The target is a nucleotidyltransferase from Leucobacter, or possibly one domain of it. Its binding site is made mostly of strands and loops, and the binder is an antibody Fv. Nothing here has been assayed: structures and binding effects alike come from a model.

Target sequence: MFETSVRDAVALWFDSGLPARMVADRMRWRVIDVPTPLTREPEWLPPEITHAPAHFVGWRFTARNEVDGVASVFDVHRDDAGRWHVAHRYD

Starting binder: VH: EVQLVESGGGLVQPDGSLRLSCAVSGYSDFSDHPYNWIRQAPGKGLEWVASVDDDGNTYYNPSVKGRITISRDDSKNTFYLQMNSLRAEDTAVYYCARNTPGLVPTGIDVWGQGTLVTVSS VL: DIQLTQSPSSLSASVGDRVTITCRASQSIDDFGDGLLNWYQQKPGKAPKLLIYAVYILDSGVPSRFSGSGSGTDFTLTISSLQPEDFATYYCQQESEDSSTFGQGTKVEIK

This is the structural model for those sequences.
Amino acid sequence: MFETSVRDAVALWFDSGLPARMVADRMRWRVIDVPTPLTREPEWLPPEITHAPAHFVGWRFTARNEVDGVASVFDVHRDDAGRWHVAHRYD
Amino acid sequence: EVQLVESGGGLVQPDGSLRLSCAVSGYSDFSDHPYNWIRQAPGKGLEWVASVDDDGNTYYNPSVKGRITISRDDSKNTFYLQMNSLRAEDTAVYYCARNTPGLVPTGIDVWGQGTLVTVSS
Amino acid sequence: DIQLTQSPSSLSASVGDRVTITCRASQSIDDFGDGLLNWYQQKPGKAPKLLIYAVYILDSGVPSRFSGSGSGTDFTLTISSLQPEDFATYYCQQESEDSSTFGQGTKVEIK
């Protein structure tokens, strides 16, 4: 059975290959640091393999809300359709 | 709950003037939002008329060419559309509308019910 | 100034059909400061309702059968399985700091 819940979807705009601006929570956010790529190793490996290549899953960055100036750290992941969502937010 | 209520619509002669008001009520930060007037002629599509942002800057559809003025009064939680030199093609339902906060809006999140303006000779 | 042309102008479909509506912009909507492409639903006699903002982000409470996609000049609203309550007219909108434009609308009729 497929889960039908909607994640916290976001839109990203890039400058020179890095996230620069975001729409999240119906508001605009400006990225204010240098984003870090996020990677994940495969969940399962054959017993013969001791190290697996990392797989890109998204970005970590600090963004400032353009309405109230509050900054938060976001982990933003890309799904199979190339769409972005908030995986975690750190206050 | 945020509500937008238009008033001031009605029948007006060509070359006449009319002032529409939109009262914003409910749990709202009126001053933080941009506001819009959007119109719809009978049987036709939506047409953006004018906007006023949270800094008071105003923007207009070229089709209204300075005969229409949008304004806001943050002390009264109300914004207005002054329409002058009205023409038959200005006949429409006029919706007041609120955008999400910010420099570039991310859509219209609240609409009024609309008020009909009829310009007839 | 950006012009938006929707296709088709109207369509008729059965419950359960996949429906696709396109919106084509006269110039690219790639700059964050120049535009967010939104979709609205309007039922007869009612004010419009926001469905999708920023190309593909569903507004709160919008069913997951609605989806948006596209970039540059070509954008699409898809209803994966049409329901009787989806009878309405759909509008795309480009919205920027100083202007806003609506497409001419697409009327969806349920057979």

H: and L: mark the binder's heavy and light chains, each numbered sequentially, and unprefixed residues belong to the target. Initially, CDR-H3 meets V23, R26, R28 and V67, CDR-L1 meets W13 and R21, and CDR-L2 meets A9 through A11, R26, R83 and W84. Each mutant is built on and compared with the template, the best design so far.

Is H:T100S + L:L36A a good idea or a bad idea for binding?

Prediction: A bad idea; binding drops. In the template, H:T100 lies against R26 and hydrogen-bonds to its backbone, while L:L36 rests on W13. The mutant cannot be placed reliably on the target. Both mutations trim nonpolar surface, a plausible cost, but their effects cannot be separated.

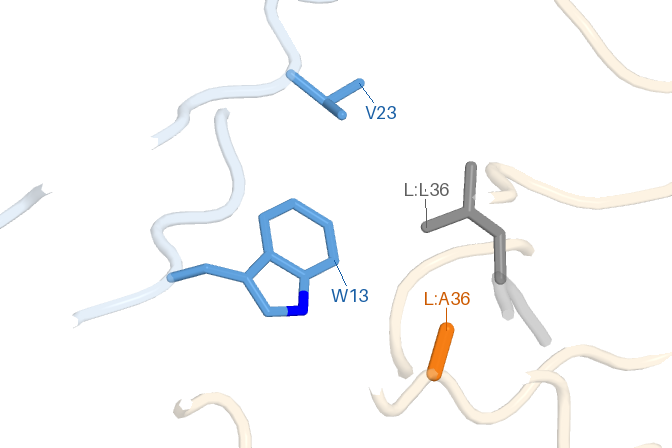
L:L36A near W13 and V23, with the old side chain gray, the new one orange and target residues blue. Dashes in these pictures mark polar contacts in a single prediction; the text follows the consensus of the predictions, so the two can differ.

Say we engineer L:F32W + L:Y56T into the binder. Gain, loss or no real change?

Prediction: A gain. L:F32 touches W13 and R21, whereas the larger tryptophan spreads across R21, M22, R28, W29, R30 and E66. L:T56 only grazes V10 and A11, giving up the tyrosine's hydrogen bonds to the V10 and W84 backbones. The broader ring may outweigh that sacrifice, though neither mutation is tested alone. This mutant becomes the template.

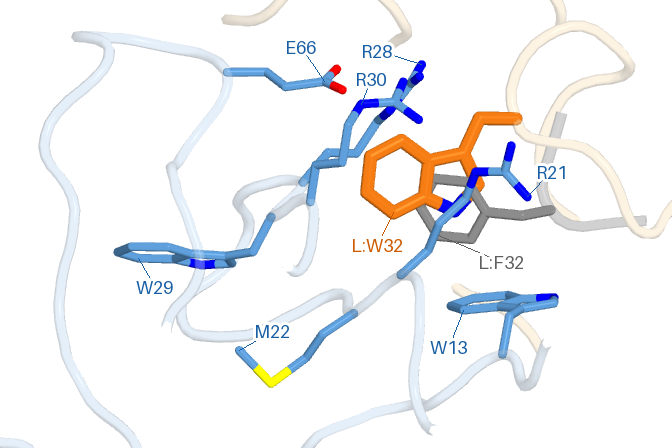
L:F32W with W13, R21, M22, R28, W29, R30 and E66.

How is binding affected by H:L103P + H:V104Q + L:T56Y?

Prediction: Positively. The restored L:Y56 again hydrogen-bonds to the V10 and W84 backbones and leans on V10 and R83. H:Q104 keeps the valine's contact with R28 and adds a hydrogen bond through its own backbone, while H:P103 has less contact with E66 than the leucine did. The binder also shifts, taking L:W32 toward D15 and A20. The added hydrogen bonds may help, but credit belongs to the set, and all three mutations carry forward.

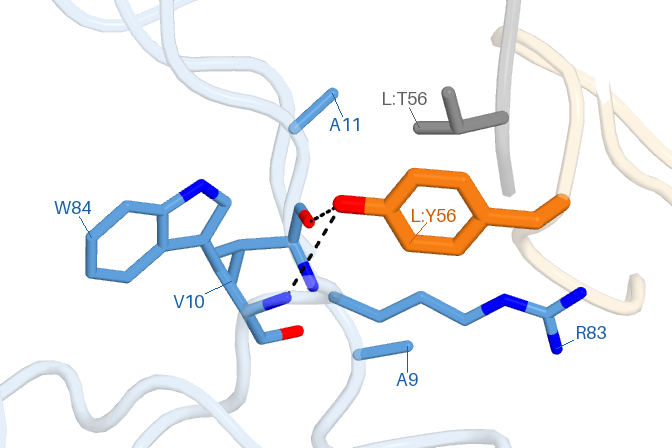
L:T56Y with A9, V10, A11, R83 and W84.

H:T106Q: good idea or bad idea?

Prediction: A bad idea; binding falls sharply. H:T106 in CDR-H3 nestles among V23, R26, M27 and R28 and hydrogen-bonds to the R26 backbone. Glutamine retains only V23 and R28, and L:W32 moves toward W13, M22 and V23. This spot seems to suit a compact, branched side chain better than a long, flexible one.

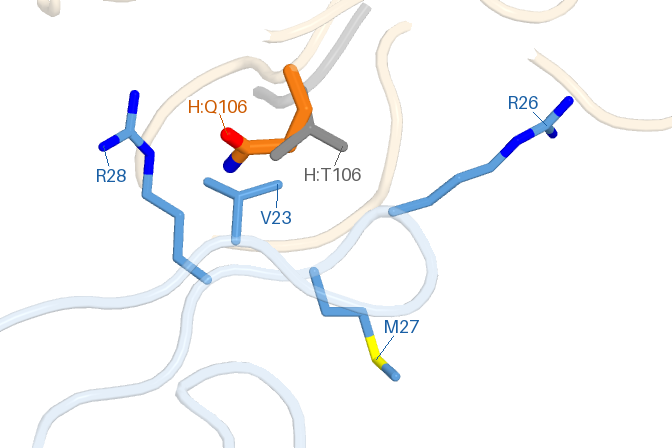
H:T106Q with V23, R26, M27 and R28.

Suppose we introduce L:G33D. Gain, loss or no real change?

Prediction: A gain. The glycine's backbone hydrogen bond to R28 disappears, and the aspartate makes no lasting target contact. Next door, L:W32 trades D15 and A20 for W13, M22 and V23. Replacing a flexible glycine may steady CDR-L1, but the same tryptophan movement accompanies H:T106Q, so contacts alone do not explain the result. L:D33 joins the template.

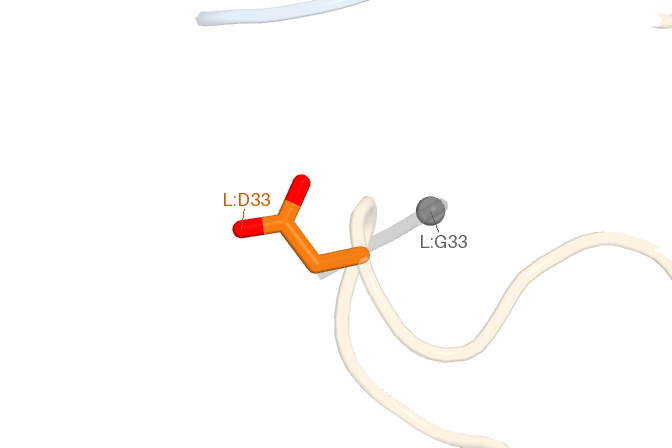
L:G33D, with the old binder laid onto the new pose and no target residue close enough to draw.

What does H:P103L + H:Q104V + L:W32F do to binding?

Prediction: It weakens it greatly. All three positions return to their starting residues. H:L103 loses the proline's contact with E66, and H:V104 still bonds to R28 through its backbone but has no side-chain amide to offer. L:F32 keeps W13, R21 and R28 but misses M22 and V23. The smaller ring may cover this patch too poorly, although the heavy-chain mutations could matter as much.

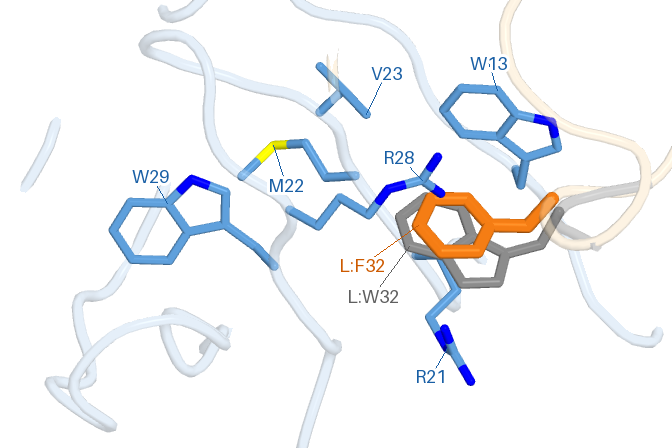
L:W32F with W13, R21, M22, V23, R28 and W29.

Is L:D31E + L:Y53Q a good idea or a bad one?

Prediction: A good idea; affinity rises. Either acid at L:31 merely brushes W13. The framework residue L:Y53 lies against V23 and R26 and hydrogen-bonds to the R26 backbone, whereas glutamine hardly reaches R26. Elsewhere, H:T106 gains M27 and L:Y56 gains A9, while H:T100 loses its hydrogen bond to R26. Removing the ring may let neighboring loops settle, but the contacts give no clear explanation. Both mutations enter the template.

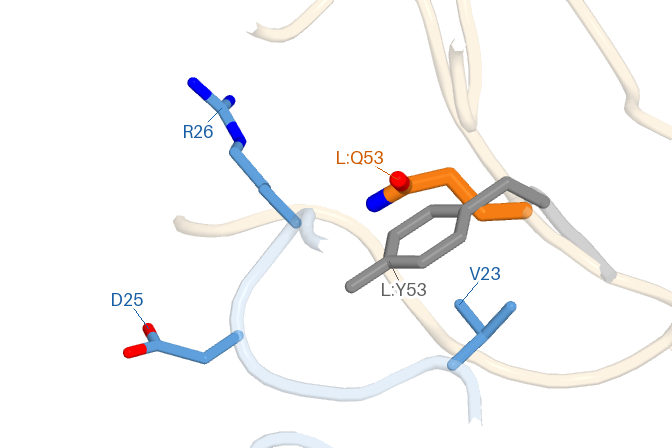
L:Y53Q with V23, D25 and R26.

Say we build in L:W32F + L:Q53Y. Gain, loss or no real change?

Prediction: A large loss. L:Y53 recovers its contacts with V23 and R26. However, where L:W32 covers W13, R21, M22, V23 and R28, phenylalanine only skims F14, D15 and R21. Both mutants that undo the tryptophan fare much worse, which suggests that its broad ring matters, though neither isolates it.

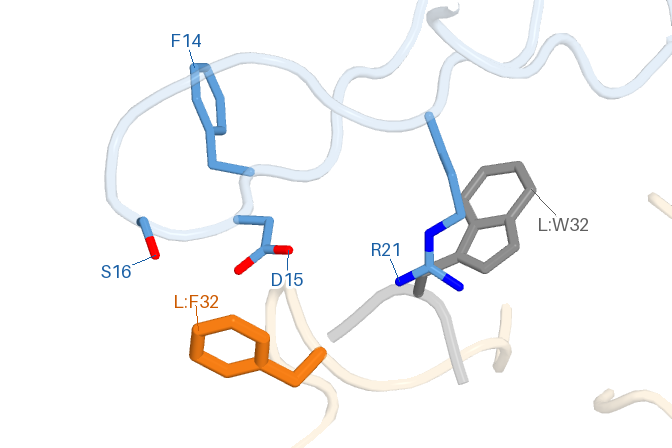
L:W32F with F14, D15, S16 and R21, the old binder laid onto the new pose.

How is binding affected by H:T106L + L:E31K?

Prediction: Very negatively. H:L106 keeps the threonine's contacts with V23, R26 and M27 and adds R28, but H:T100 loses R26, L:L36 loses V23, and L:Y56 loses its hydrogen bond to W84. L:K31, like the glutamate, only brushes W13. Leucine's bulk may displace its neighbors, and a positive charge may be unwelcome near so arginine-rich a surface.

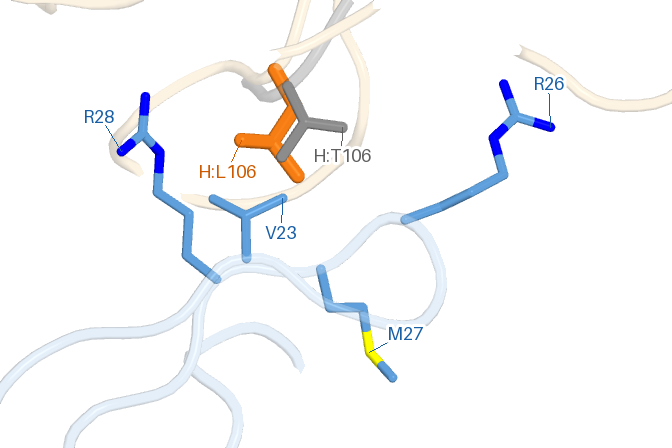
H:T106L with V23, R26, M27 and R28.

H:D109S: good idea or bad idea?

Prediction: A bad idea; binding drops steeply. H:D109 in CDR-H3 forms a salt bridge with R26, which a neutral serine cannot do, and the model finds no dependable binding arrangement for the mutant. Because this mutation stands alone, it is good evidence that the aspartate matters, probably through its charge.

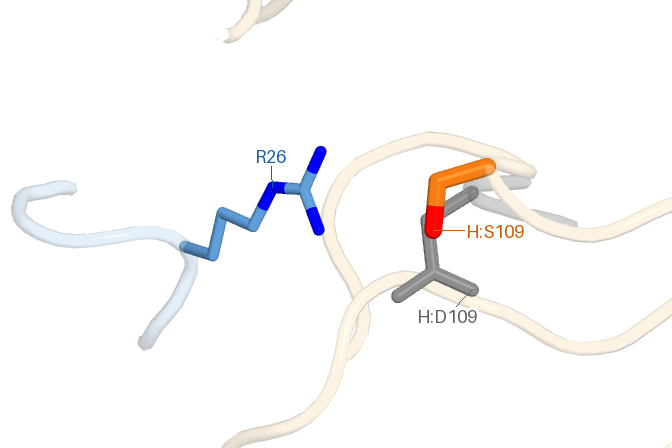
H:D109S with R26, the mutant laid onto the template's pose.

Suppose we make H:P105R + L:D59Q. Gain, loss or no real change?

Prediction: A heavy loss. In the template, the backbone of H:P105 hydrogen-bonds to R28, and L:D59 forms a salt bridge with R26. The mutant's position on the target is uncertain. Arginine could loosen CDR-H3 and repel R28, while glutamine removes a negative charge beside R26. Either might be responsible.

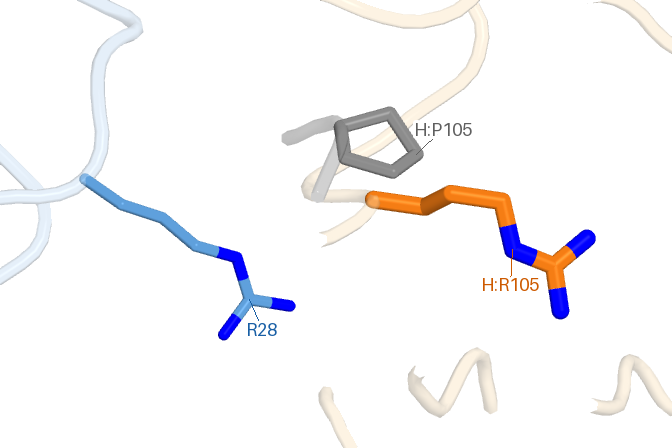
H:P105R with R28.

What happens to binding with H:T106S + L:A54R?

Prediction: It suffers badly. H:T106 sits against V23, R26 and M27, and L:A54 lies at the edge of A11 and V23. With no trustworthy placement for the mutant, its contacts are unknown. Serine lacks threonine's methyl group, and arginine may be too large and charged for the alanine's nonpolar surroundings.

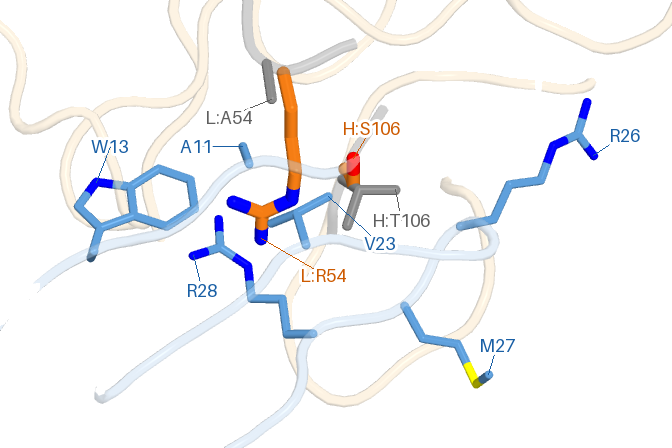
H:T106S + L:A54R with A11, W13, V23, R26, M27 and R28, the mutant laid onto the template's pose.

Is H:P105N + L:L36R + L:D59N a good idea or a bad one?

Prediction: A bad idea; affinity falls a long way. The mutations replace the proline bonded to R28, the leucine tucked against W13, V23 and R28, and an aspartate paired with R26. The model cannot settle how this mutant sits. Charge in a nonpolar spot, a looser loop and a missing salt bridge are all plausible causes.

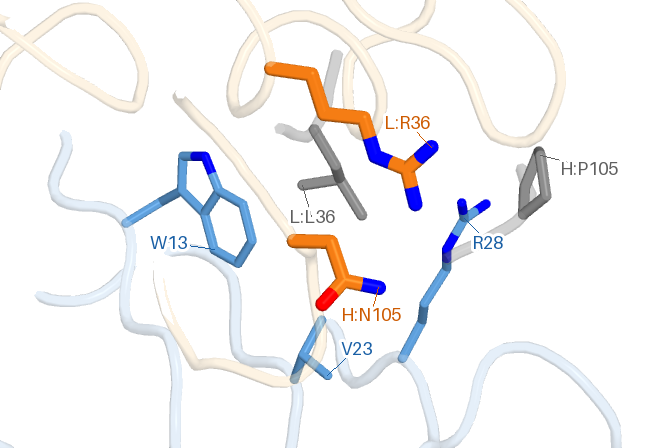
L:L36R and H:P105N with W13, V23 and R28.

Say we engineer in L:Y56W + L:L58F. Gain, loss or no real change?

Prediction: A large loss. L:W56 contacts V10, A11, R83 and W84 but lacks the tyrosine's hydrogen bonds to the V10 and W84 backbones. L:F58 touches V6, as leucine does. Farther off, the bonds to R28 rearrange and L:D30 loses its backbone hydrogen bond to W13. Since an earlier mutant improves with threonine at L:56, added bulk in CDR-L2 may matter as well as the missing hydrogen bonds.

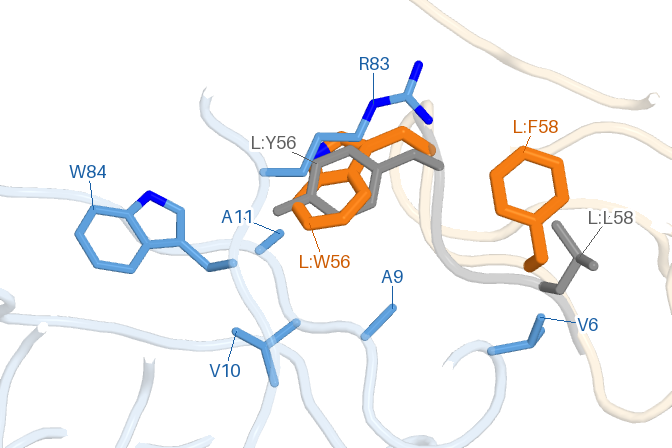
L:Y56W + L:L58F with V6, A9, V10, A11, R83 and W84.

How is binding affected by H:P101G + L:S60R?

Prediction: Negatively, by a wide margin. H:P101 rests on V67, which glycine scarcely reaches. L:S60 has no stable target contact, while arginine forms a salt bridge with D25 but also approaches the like-charged R7. Repulsion, lost nonpolar contact or a floppier CDR-H3 may outweigh the new salt bridge.

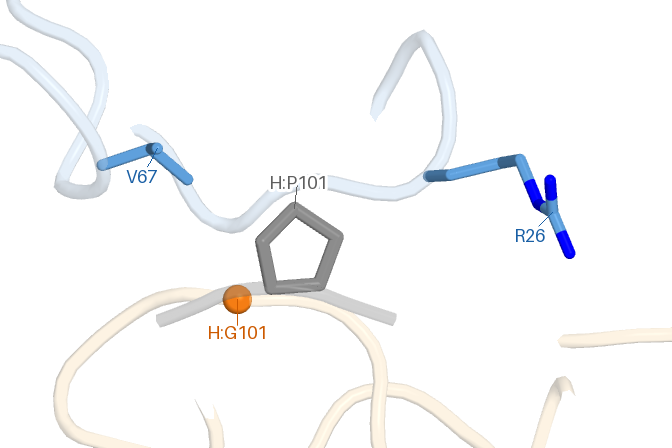
H:P101G with R26 and V67.

H:D109Q + L:L58F: good idea or bad idea?

Prediction: A bad idea; binding is much weaker. The template's H:D109 pairs with R26 and its L:L58 touches V6, but the mutant has no reliable placement. The result echoes H:D109S, pointing again to the lost charge, although L:F58 may contribute.

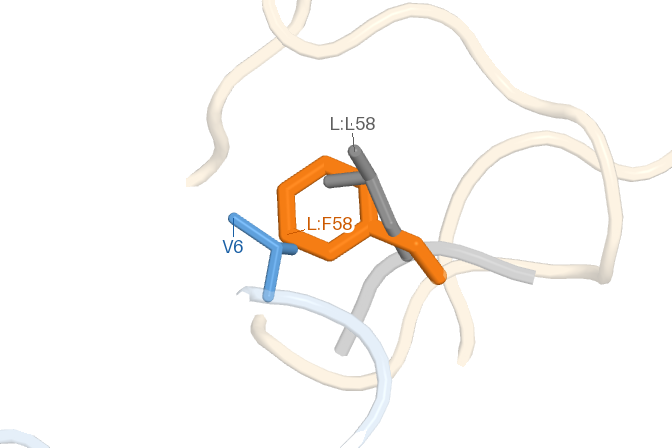
L:L58F with V6, the mutant laid onto the template's pose.

The best design overall carries H:L103P + H:V104Q + L:D31E + L:F32W + L:G33D + L:Y53Q. It is predicted to bind far better than the starting binder, and its interface is modelled with confidence.

Final binder: VH: EVQLVESGGGLVQPDGSLRLSCAVSGYSDFSDHPYNWIRQAPGKGLEWVASVDDDGNTYYNPSVKGRITISRDDSKNTFYLQMNSLRAEDTAVYYCARNTPGPQPTGIDVWGQGTLVTVSS VL: DIQLTQSPSSLSASVGDRVTITCRASQSIDEWDDGLLNWYQQKPGKAPKLLIQAVYILDSGVPSRFSGSGSGTDFTLTISSLQPEDFATYYCQQESEDSSTFGQGTKVEIK

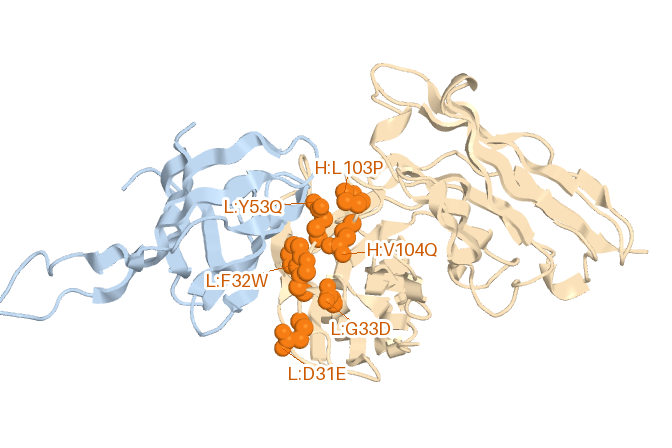
The final complex, with the target pale blue, the binder pale orange and side chains that differ from the start as orange spheres.

So what does this target want from a binder? The predictions favor acids facing R26, most clearly H:D109 and probably L:D59. They favor a compact threonine at H:106 against V23, R26 and M27, a broad tryptophan at L:32 across W13, R21, M22, V23 and R28, and a nonpolar leucine beside it at L:36. Aspartate does better than glycine at L:33, even without a steady target contact.

Other preferences rest on combined mutations and are less certain. They include tyrosine at L:56 to bond with the V10 and W84 backbones, threonine at H:100 against R26, proline at H:101 against V67, and H:P103, H:Q104 and H:P105 in the loop that holds R28. Glutamine at L:53 and glutamate at L:31 are favored as a pair.

The predictions argue against neutralizing the acids at R26, resizing H:T106, shrinking L:W32 or crowding CDR-L2 with larger rings. Every mutant that introduces arginine or lysine also fares much worse, though always alongside other mutations, so added positive charge is best avoided near this arginine-rich site.